Designing a minibinder for a phage tail assembly protein

The target is a phage tail assembly protein from Ascidiaceihabitans, or possibly one domain of it. Its binding site is largely helical, with neighbouring strands and loops.

Target sequence: MSTFTVTKNPEFTTDVEVMQPTGNGHDKKILRTRFRVVPNSEANEFDLSTFEGTQAYLDHIVITFENLVDENKDPMICDANLRSDLMDLPYIQNALVSAYTSALVGAKRGN

Starting binder, 71 residues: SDEERYETLARLAVQFLRLQARQIKEAPENKLTDARILLEVAEKSPIKDEAMKEVLKEIEDLVAELEAEAQ

Co-folded model of the target and the binder:
Amino acid sequence: MSTFTVTKNPEFTTDVEVMQPTGNGHDKKILRTRFRVVPNSEANEFDLSTFEGTQAYLDHIVITFENLVDENKDPMICDANLRSDLMDLPYIQNALVSAYTSALVGAKRGN
Amino acid sequence: SDEERYETLARLAVQFLRLQARQIKEAPENKLTDARILLEVAEKSPIKDEAMKEVLKEIEDLVAELEAEAQ
Repeated sequence: MSTFTVTKNPEFTTDVEVMQPTGNGHDKKILRTRFRVVPNSEANEFDLSTFEGTQAYLDHIVITFENLVDENKDPMICDANLRSDLMDLPYIQNALVSAYTSALVGAKRGN
Repeated sequence: SDEERYETLARLAVQFLRLQARQIKEAPENKLTDARILLEVAEKSPIKDEAMKEVLKEIEDLVAELEAEAQ
């Protein structure tokens, strides 16, 4: 017997390439991010013509970050405050949107 | 549909790039470094519609303006 599992908002984890600013350019870092796949009908509920709506959409698609360490290099949990602090950084926002769009557009292309 | 998903992702990508470009223009420092990073992100985008071409041009112009100011 075969079944089909219905998942409203499937999740995926990917390594997000972050371009962290330095004095003379940027360093490439990996931020392992867990994303929520949002169906078109749900995505259309966000007003992507406004700053607030766009930020709400980004907050909705990003579940958590999975490779964080503290200053002592010990693993740390991405709680809500830390997630919010990281997502307030422009270079993190850019990397997250880029990785999300690439993952979902790339899946259409195959592989 | 796949076309609707692409259009939604395109709107997201374009809006975020425009937002970031505006924030860079208003930033107190690091404008050129941040604009160059944003340009690299925009150039790598898989979105190829006219709105993306427009925002890419806006970012290219921002970088050029900031480079001229740095000389």

All the structures and outcomes here are computed predictions, and none has been measured.

In the starting model, the binder's first helix lies along the target's helices, while its second reaches target Met19, Pro21 and His26. Each candidate is built from and compared with the best design so far, called the reference. Changes are always in the binder.

We begin with Phe16→Tyr, Thr33→Ile and Val41→Thr. Phe16, in the first helix, rests against target Thr54, Leu58, Gln93 and Val97. In the second helix, Thr33 meets target Gly25, and Val41 grazes target Met19, Asn94 and Ser98. Would these changes be expected to raise or lower binding?

Prediction: Neither; binding likely stays about the same, and the reference stands. Tyr16 adds target Gln55 to its neighbours, Ile33 has no lasting contact, and Thr41 remains peripheral. Small opposing effects could be hidden in the combination.

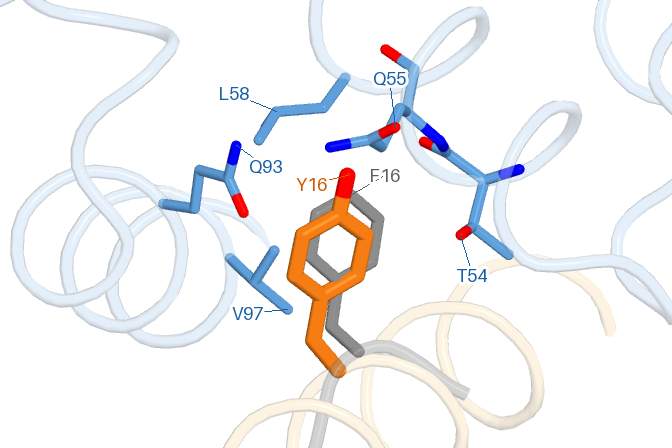
Phe16→Tyr, with the old side chain gray, the new one orange, and target Thr54, Gln55, Leu58, Gln93 and Val97 blue. In every panel, a dashed line is a polar contact in that particular model; only those that persist from model to model count as bonds in the text.

Binder Asp34, in the second helix, only brushes target Pro21. Which direction does the predicted affinity move with Asp34→Asn?

Prediction: Nowhere much, so we keep the reference. Asn34 brushes the same proline, while binder Thr33 slips off target Gly25. The negative charge seems to matter little here.

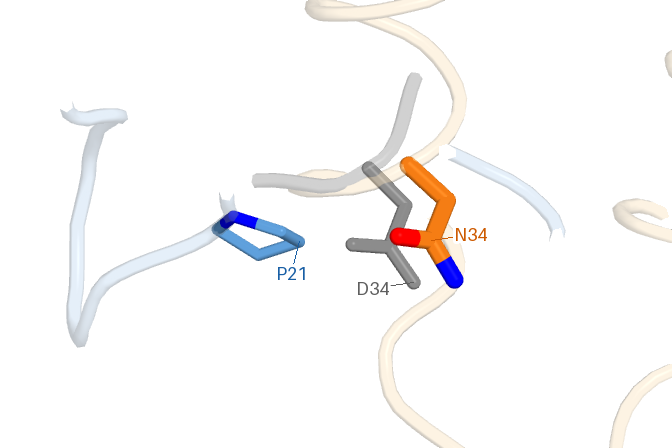
Asp34→Asn beside target Pro21.

Now take Phe16→Tyr alone, at the ring lying against target Thr54, Leu58, Gln93 and Val97. How does this candidate stack up against the reference on modelled binding?

Prediction: Roughly level, and it is not kept. Tyrosine preserves the packing and hydrogen bonds to target Gln55 and the backbone of Thr54. Those bonds may only repay the cost of taking its hydroxyl out of water.

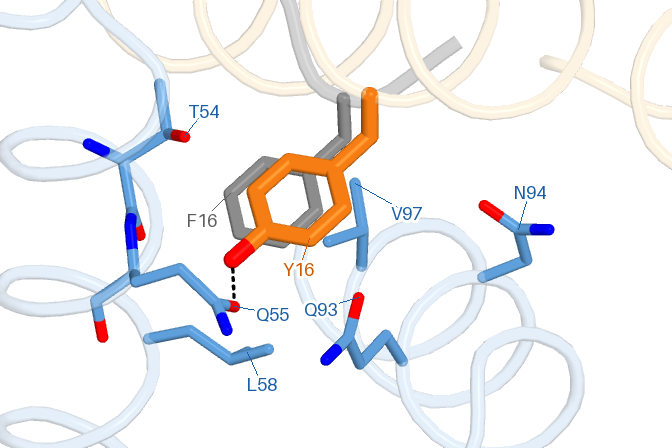
Phe16→Tyr among target Thr54, Gln55, Leu58, Gln93 and Val97.

Phe16→Met replaces that same ring, in the same patch, with a flexible nonpolar chain. How would you characterise its impact on the modelled bound state?

Prediction: The bound state is stabilised, and this becomes the reference. Met16 packs only against target Val97, but binder Gln20 gains hydrogen bonds to target Asn94 and the backbone of Pro90. Perhaps the slimmer side chain lets the next turn of the helix settle more favourably.

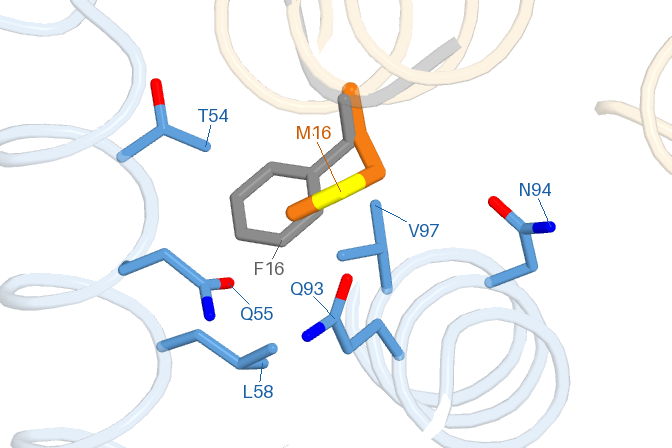
Phe16→Met with target Thr54, Gln93, Asn94 and Val97.

Next come Leu19→Arg, Thr33→Val and Ile47→Val. Leu19, in the first helix, leans on target Phe51. Thr33 skims target Thr22, Gly23 and Gly25, and Ile47, in a loop, just reaches target Val105. What is the expected effect on binding?

Prediction: Negative, so the reference stays. The candidate cannot be placed reliably on the target, which leaves no contacts to interpret and no way to blame any single change.

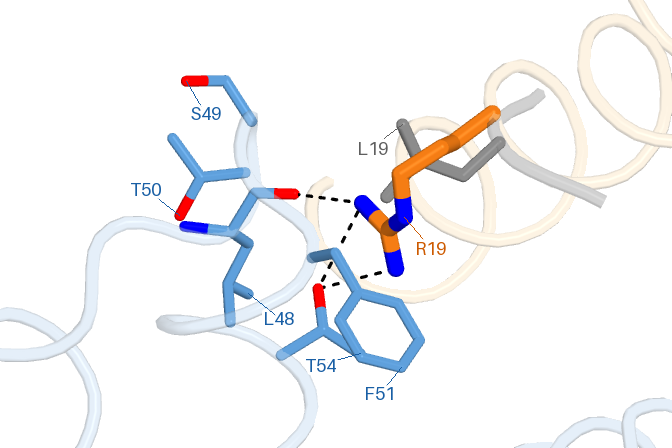
Leu19→Arg with target Leu48, Ser49, Thr50, Phe51 and Thr54.

Binder Met16 sits against target Val97. Is the candidate with Met16→Ser expected to be a worse binder than the reference?

Prediction: Yes, it binds worse in the model, and methionine stays. Its placement is uncertain, but a small polar serine plausibly fails to cover a patch that methionine, phenylalanine and tyrosine all reach.

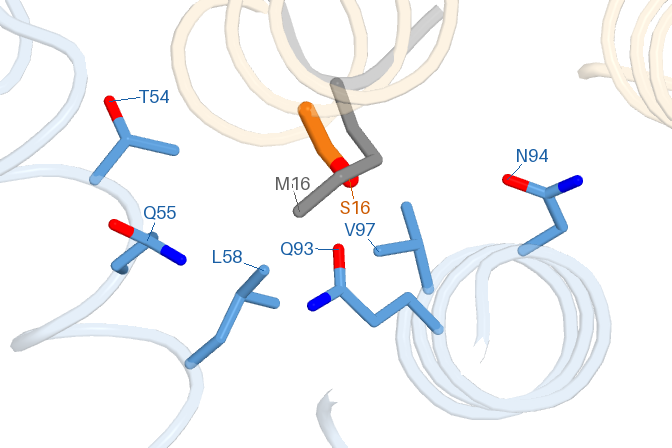
Met16→Ser with target Thr54, Leu58, Gln93 and Val97.

Consider Leu12→Ile, Gln20→Asn and Glu40→Ala. In the first helix, Leu12 contacts target Tyr57 and Val97, and Gln20 hydrogen bonds to target Gln93, Asn94 and the backbone of Pro90. In the second, Glu40 meets target Met19 and forms a salt bridge with Lys28. Would you expect binding to rise or fall?

Prediction: It most likely falls, and the changes are dropped. No dependable arrangement of the complex emerges. Branching near the helix backbone, a shorter amide and a lost charge could each cost something, but their effects cannot be separated.

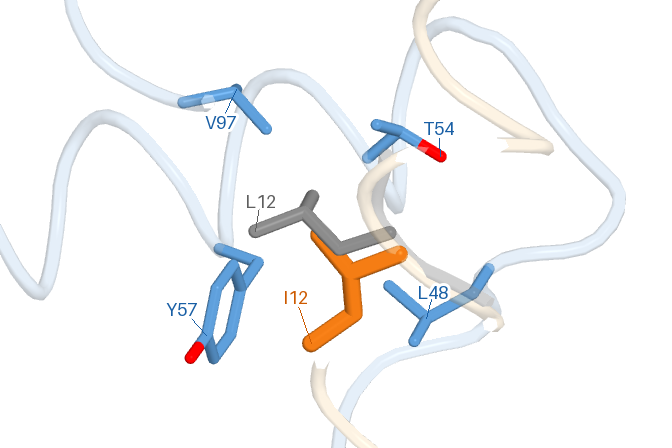
Leu12→Ile with target Leu48, Thr54, Tyr57 and Val97.

Another candidate combines Leu9→Glu, Met16→Phe and Ile47→Val. Leu9, in the first helix, lies against target Tyr100, Thr101, Leu104 and Val105. Met16 contacts target Val97, and Ile47 grazes target Val105. Which direction does the predicted affinity move?

Prediction: Upward, by a large margin, and all three changes enter the reference. Glu9 stays against target Leu104 and Val105, Phe16 meets target Leu48, Thr54, Gln93, Asn94 and Val97, and Val47 brushes target Thr101. Binder Arg5 gains contact with target Asn40 and a hydrogen bond to the Val38 backbone, while binder Thr8 bonds to target Asn44. Binder Glu4, Arg11 and Leu12 lose their links to target Asn40, Leu48 and Val97, respectively. The first helix appears to have reseated, though this comparison cannot say which change is responsible.

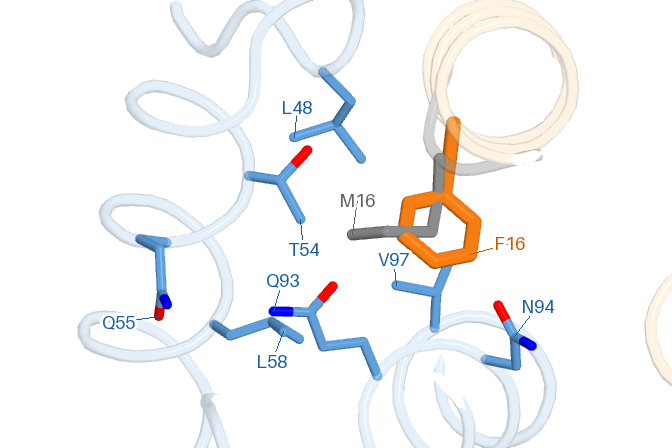
Met16→Phe among target Leu48, Thr54, Gln93, Asn94 and Val97.

Glu9→Leu restores the original residue where glutamate now touches target Leu104 and Val105. How does this candidate compare with the reference on modelled binding?

Prediction: Far behind it, so Glu9 stays. The complex has no trustworthy geometry to explain why. Glutamate evidently matters in this background, perhaps by favouring the new seating of the helix. Yet the starting design accommodates Leu9 and differs from this candidate only at position 47, so context appears to count too.

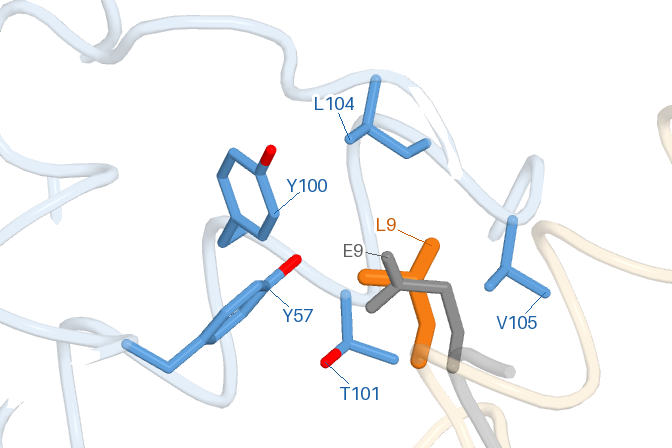
Glu9→Leu with target Tyr100, Thr101, Leu104 and Val105.

Binder Leu19 now rests on target Ser49 and Thr50. How would you characterise the impact of Leu19→Arg alone on the modelled bound state?

Prediction: The bound state is stabilised, and Arg19 joins the reference. It keeps those neighbours and reaches target Phe51, while binder Gln20 bonds to target Asn94 and binder Thr33 meets target Pro21. Arginine's long stem may lie along the surface with its charged tip in water. Its earlier appearance in a losing combination, on another background, is thus a poor guide to its effect here.

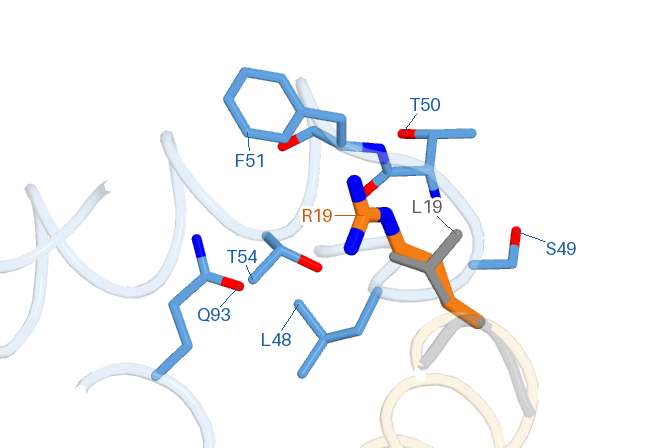
Leu19→Arg beside target Ser49, Thr50 and Phe51.

In the second helix, binder Ile37 nestles against target Met19, Pro21 and His26. What is the expected effect of Ile37→Leu on binding?

Prediction: Negative, and isoleucine stays. Leu37 loses target Pro21, as does binder Thr33, and binder Glu40 comes off target Met19. The two side chains are isomers, so shape is the likely explanation.

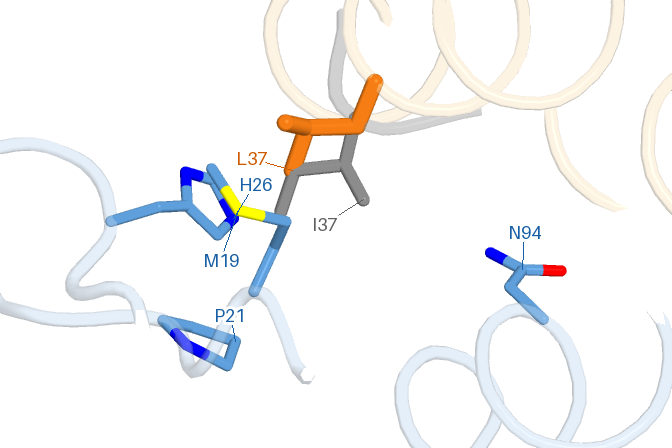
Ile37→Leu with target Met19, Pro21 and His26.

We return to Asp34→Asn, with the aspartate still at the fringe of target Pro21. Is this candidate predicted to bind worse than the present reference?

Prediction: No, about the same, and it is not adopted. Asn34 makes the same glancing contact, again suggesting that this charge contributes little.

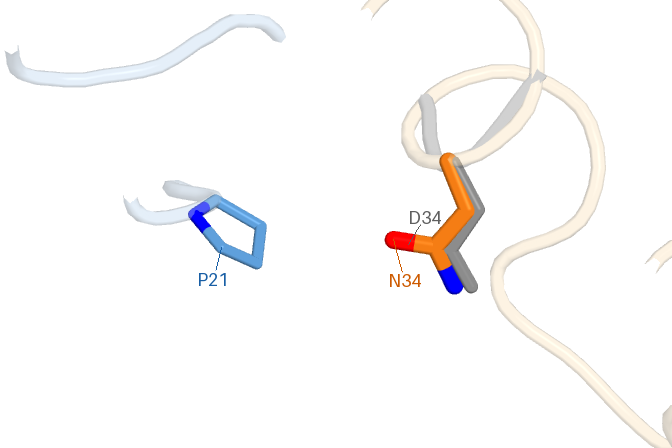
Asp34→Asn near target Pro21.

Binder Arg11, in the first helix, hydrogen bonds to the side chain of target Asn44 and the backbones of Asn44 and Phe46. Would Arg11→Lys be expected to raise or lower binding?

Prediction: Neither, most likely, and arginine stays. Lysine keeps only the bond to the Asn44 side chain. Binder Arg5 replaces Thr8 in bonding to target Asn40, and binder Leu12 trades target Phe46 for Ala43. These adjustments may offset the lost backbone bonds.

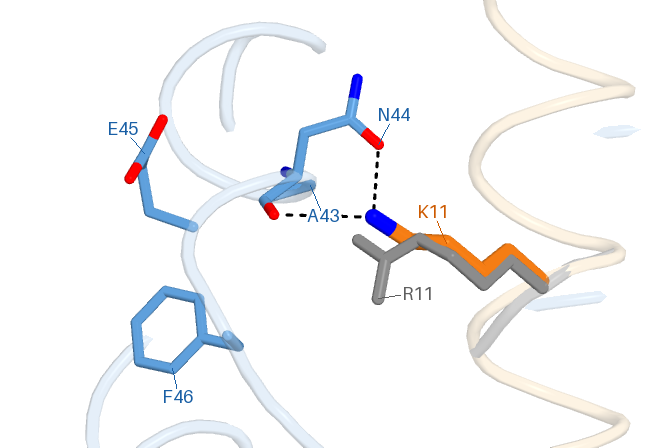
Arg11→Lys beside target Ala43, Asn44, Glu45 and Phe46.

Binder Arg19 lies along target Ser49, Thr50 and Phe51. Which direction does the computed affinity move with Arg19→Trp?

Prediction: Steeply downward, so the reference holds. Tryptophan keeps those contacts and adds target Thr54, but binder Gln15 leaves target Ser49 and binder Gln20 loses its bond to target Asn94. The bulky, rigid ring probably gains contact at its neighbours' expense.

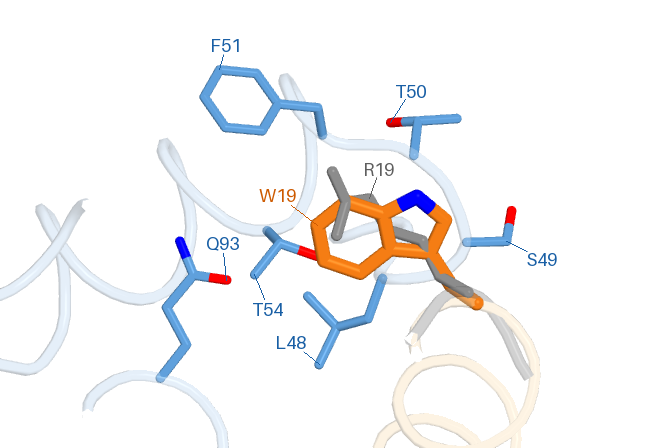
Arg19→Trp with target Ser49, Thr50, Phe51 and Thr54.

Binder Leu38, in the second helix, hardly reaches target Asn94. How does Leu38→His stack up against the reference on predicted binding?

Prediction: Far behind it, and leucine stays. His38 packs against and hydrogen bonds to target Asn94, which binder Val41 now also meets. Binder Arg5 and Arg19 gain bonds to target Asn40 and Gln93, respectively. However, binder Thr8 loses its bond to target Asn40 and its packing against Asn44, and binder Leu12 leaves target Phe46. A polar ring may disturb how the binder's helices sit together, although the contacts alone do not explain so large a drop.

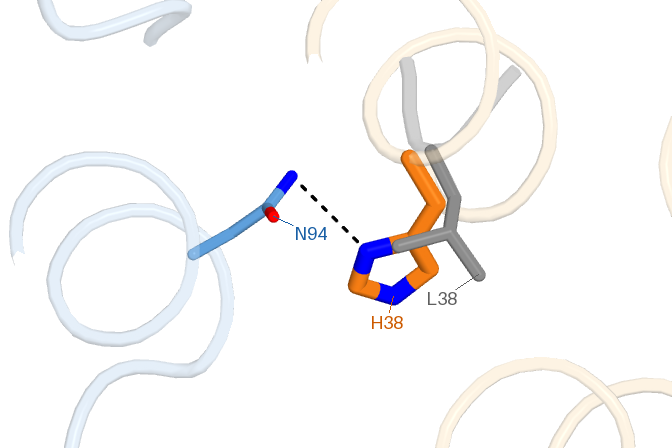
Leu38→His beside target Asn94.

Binder Lys44, also in the second helix, forms a salt bridge with target Glu17, rests on Met19 and sits near the like charge of Lys28. What does Lys44→Gln do to the modelled bound state?

Prediction: The bound state is essentially unaltered in stability, and lysine stays. Glutamine only skims target Glu17 and Met19. Removing an attraction and a repulsion together may roughly cancel.

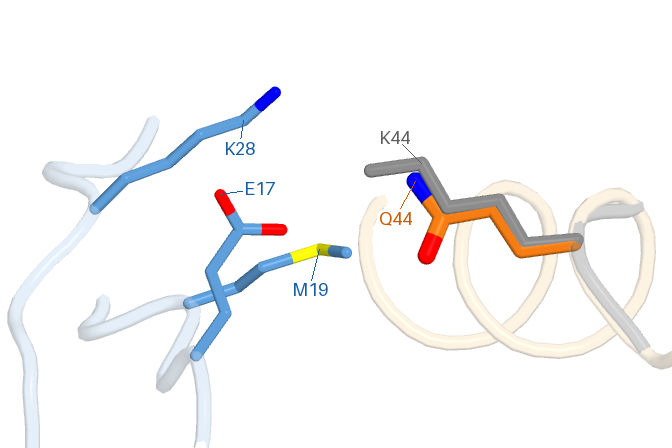
Lys44→Gln with target Glu17, Met19 and Lys28.

Binder Arg22, in the first helix, hydrogen bonds to the backbone of target Ser49. What is the expected effect of Arg22→Leu on binding?

Prediction: Neutral, so the reference is unchanged. Leucine finds no consistent partner on the target. The arginine's bond probably adds little, as is common where water can take its place.

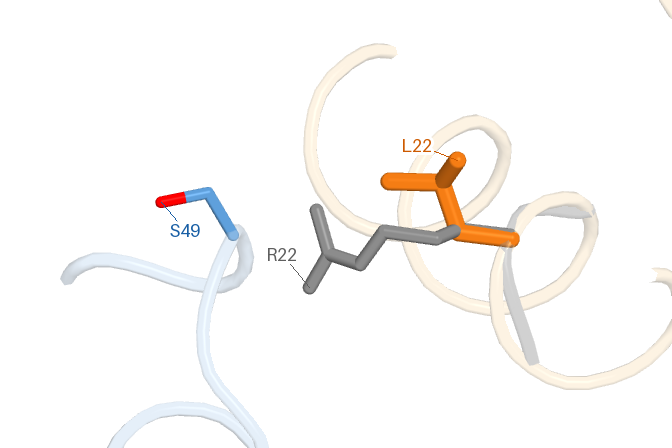
Arg22→Leu near target Ser49.

Arg19→Tyr puts a phenol ring where arginine contacts target Ser49, Thr50 and Phe51. Is this candidate expected to be a worse binder than the reference?

Prediction: Yes, it binds worse in the model, and arginine stays. Tyrosine keeps the packing and bonds to the backbone of target Phe51. Binder Asp2 gains a salt bridge with target Lys108, and binder Arg5 gains links to target Asn40 and Leu104. Meanwhile, binder Thr8 loses its bond to target Asn40, and binder Arg11 and Leu12 both let go of target Phe46. As with tryptophan, a rigid ring may shift the helix in a way that flexible arginine avoids.

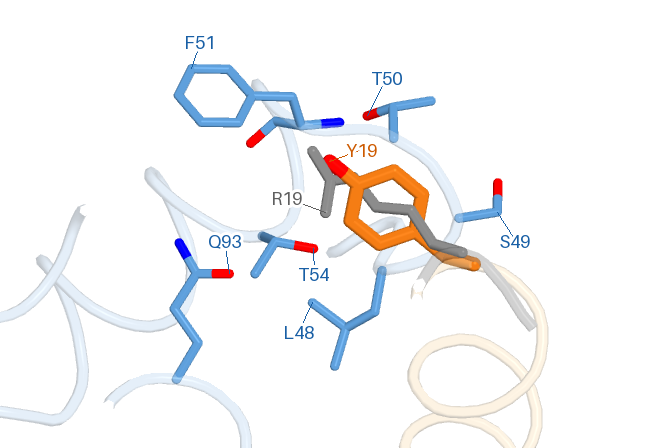
Arg19→Tyr with target Ser49, Thr50, Phe51 and Thr54.

The best design overall carries Leu9→Glu, Leu19→Arg and Ile47→Val, with position 16 back at phenylalanine. It is predicted to bind far better than the start, and its interface is modelled with confidence.

Final sequence: SDEERYETEARLAVQFLRRQARQIKEAPENKLTDARILLEVAEKSPVKDEAMKEVLKEIEDLVAELEAEAQ

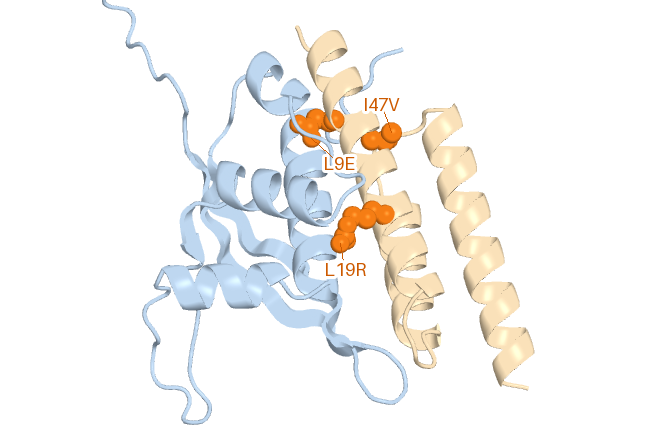
The whole final complex, with the target pale blue, the binder pale orange and the side chains that differ from the start as orange spheres.

What, then, does this target want from a binder? The predictions favour a first helix that combines polar and nonpolar contacts. Binder Arg5, Thr8 and Arg11 hydrogen bond along the target stretch from Val38 to Phe46, while binder Leu12 covers target Phe46, Leu48 and Tyr57. Binder Gln15 and Gln20 bond to the target's Leu48 backbone and Asn94, respectively. Position 16 suits a sizeable, mostly nonpolar side chain against target Val97. In the final background, the predictions favour glutamate over leucine at position 9 and a long, flexible arginine at 19. On the second helix, they favour isoleucine at 37, against target Met19, Pro21 and His26, and leucine at 38.

Binder positions 11, 22, 34 and 44 tolerate the replacements tried, and Val47 has no demonstrated benefit of its own. The predictions disfavour serine at 16, aromatic rings at 19, leucine at 37 and histidine at 38. Across these candidates, an added contact is not enough to improve predicted binding, and the fit of the rest of the interface appears to matter at least as much.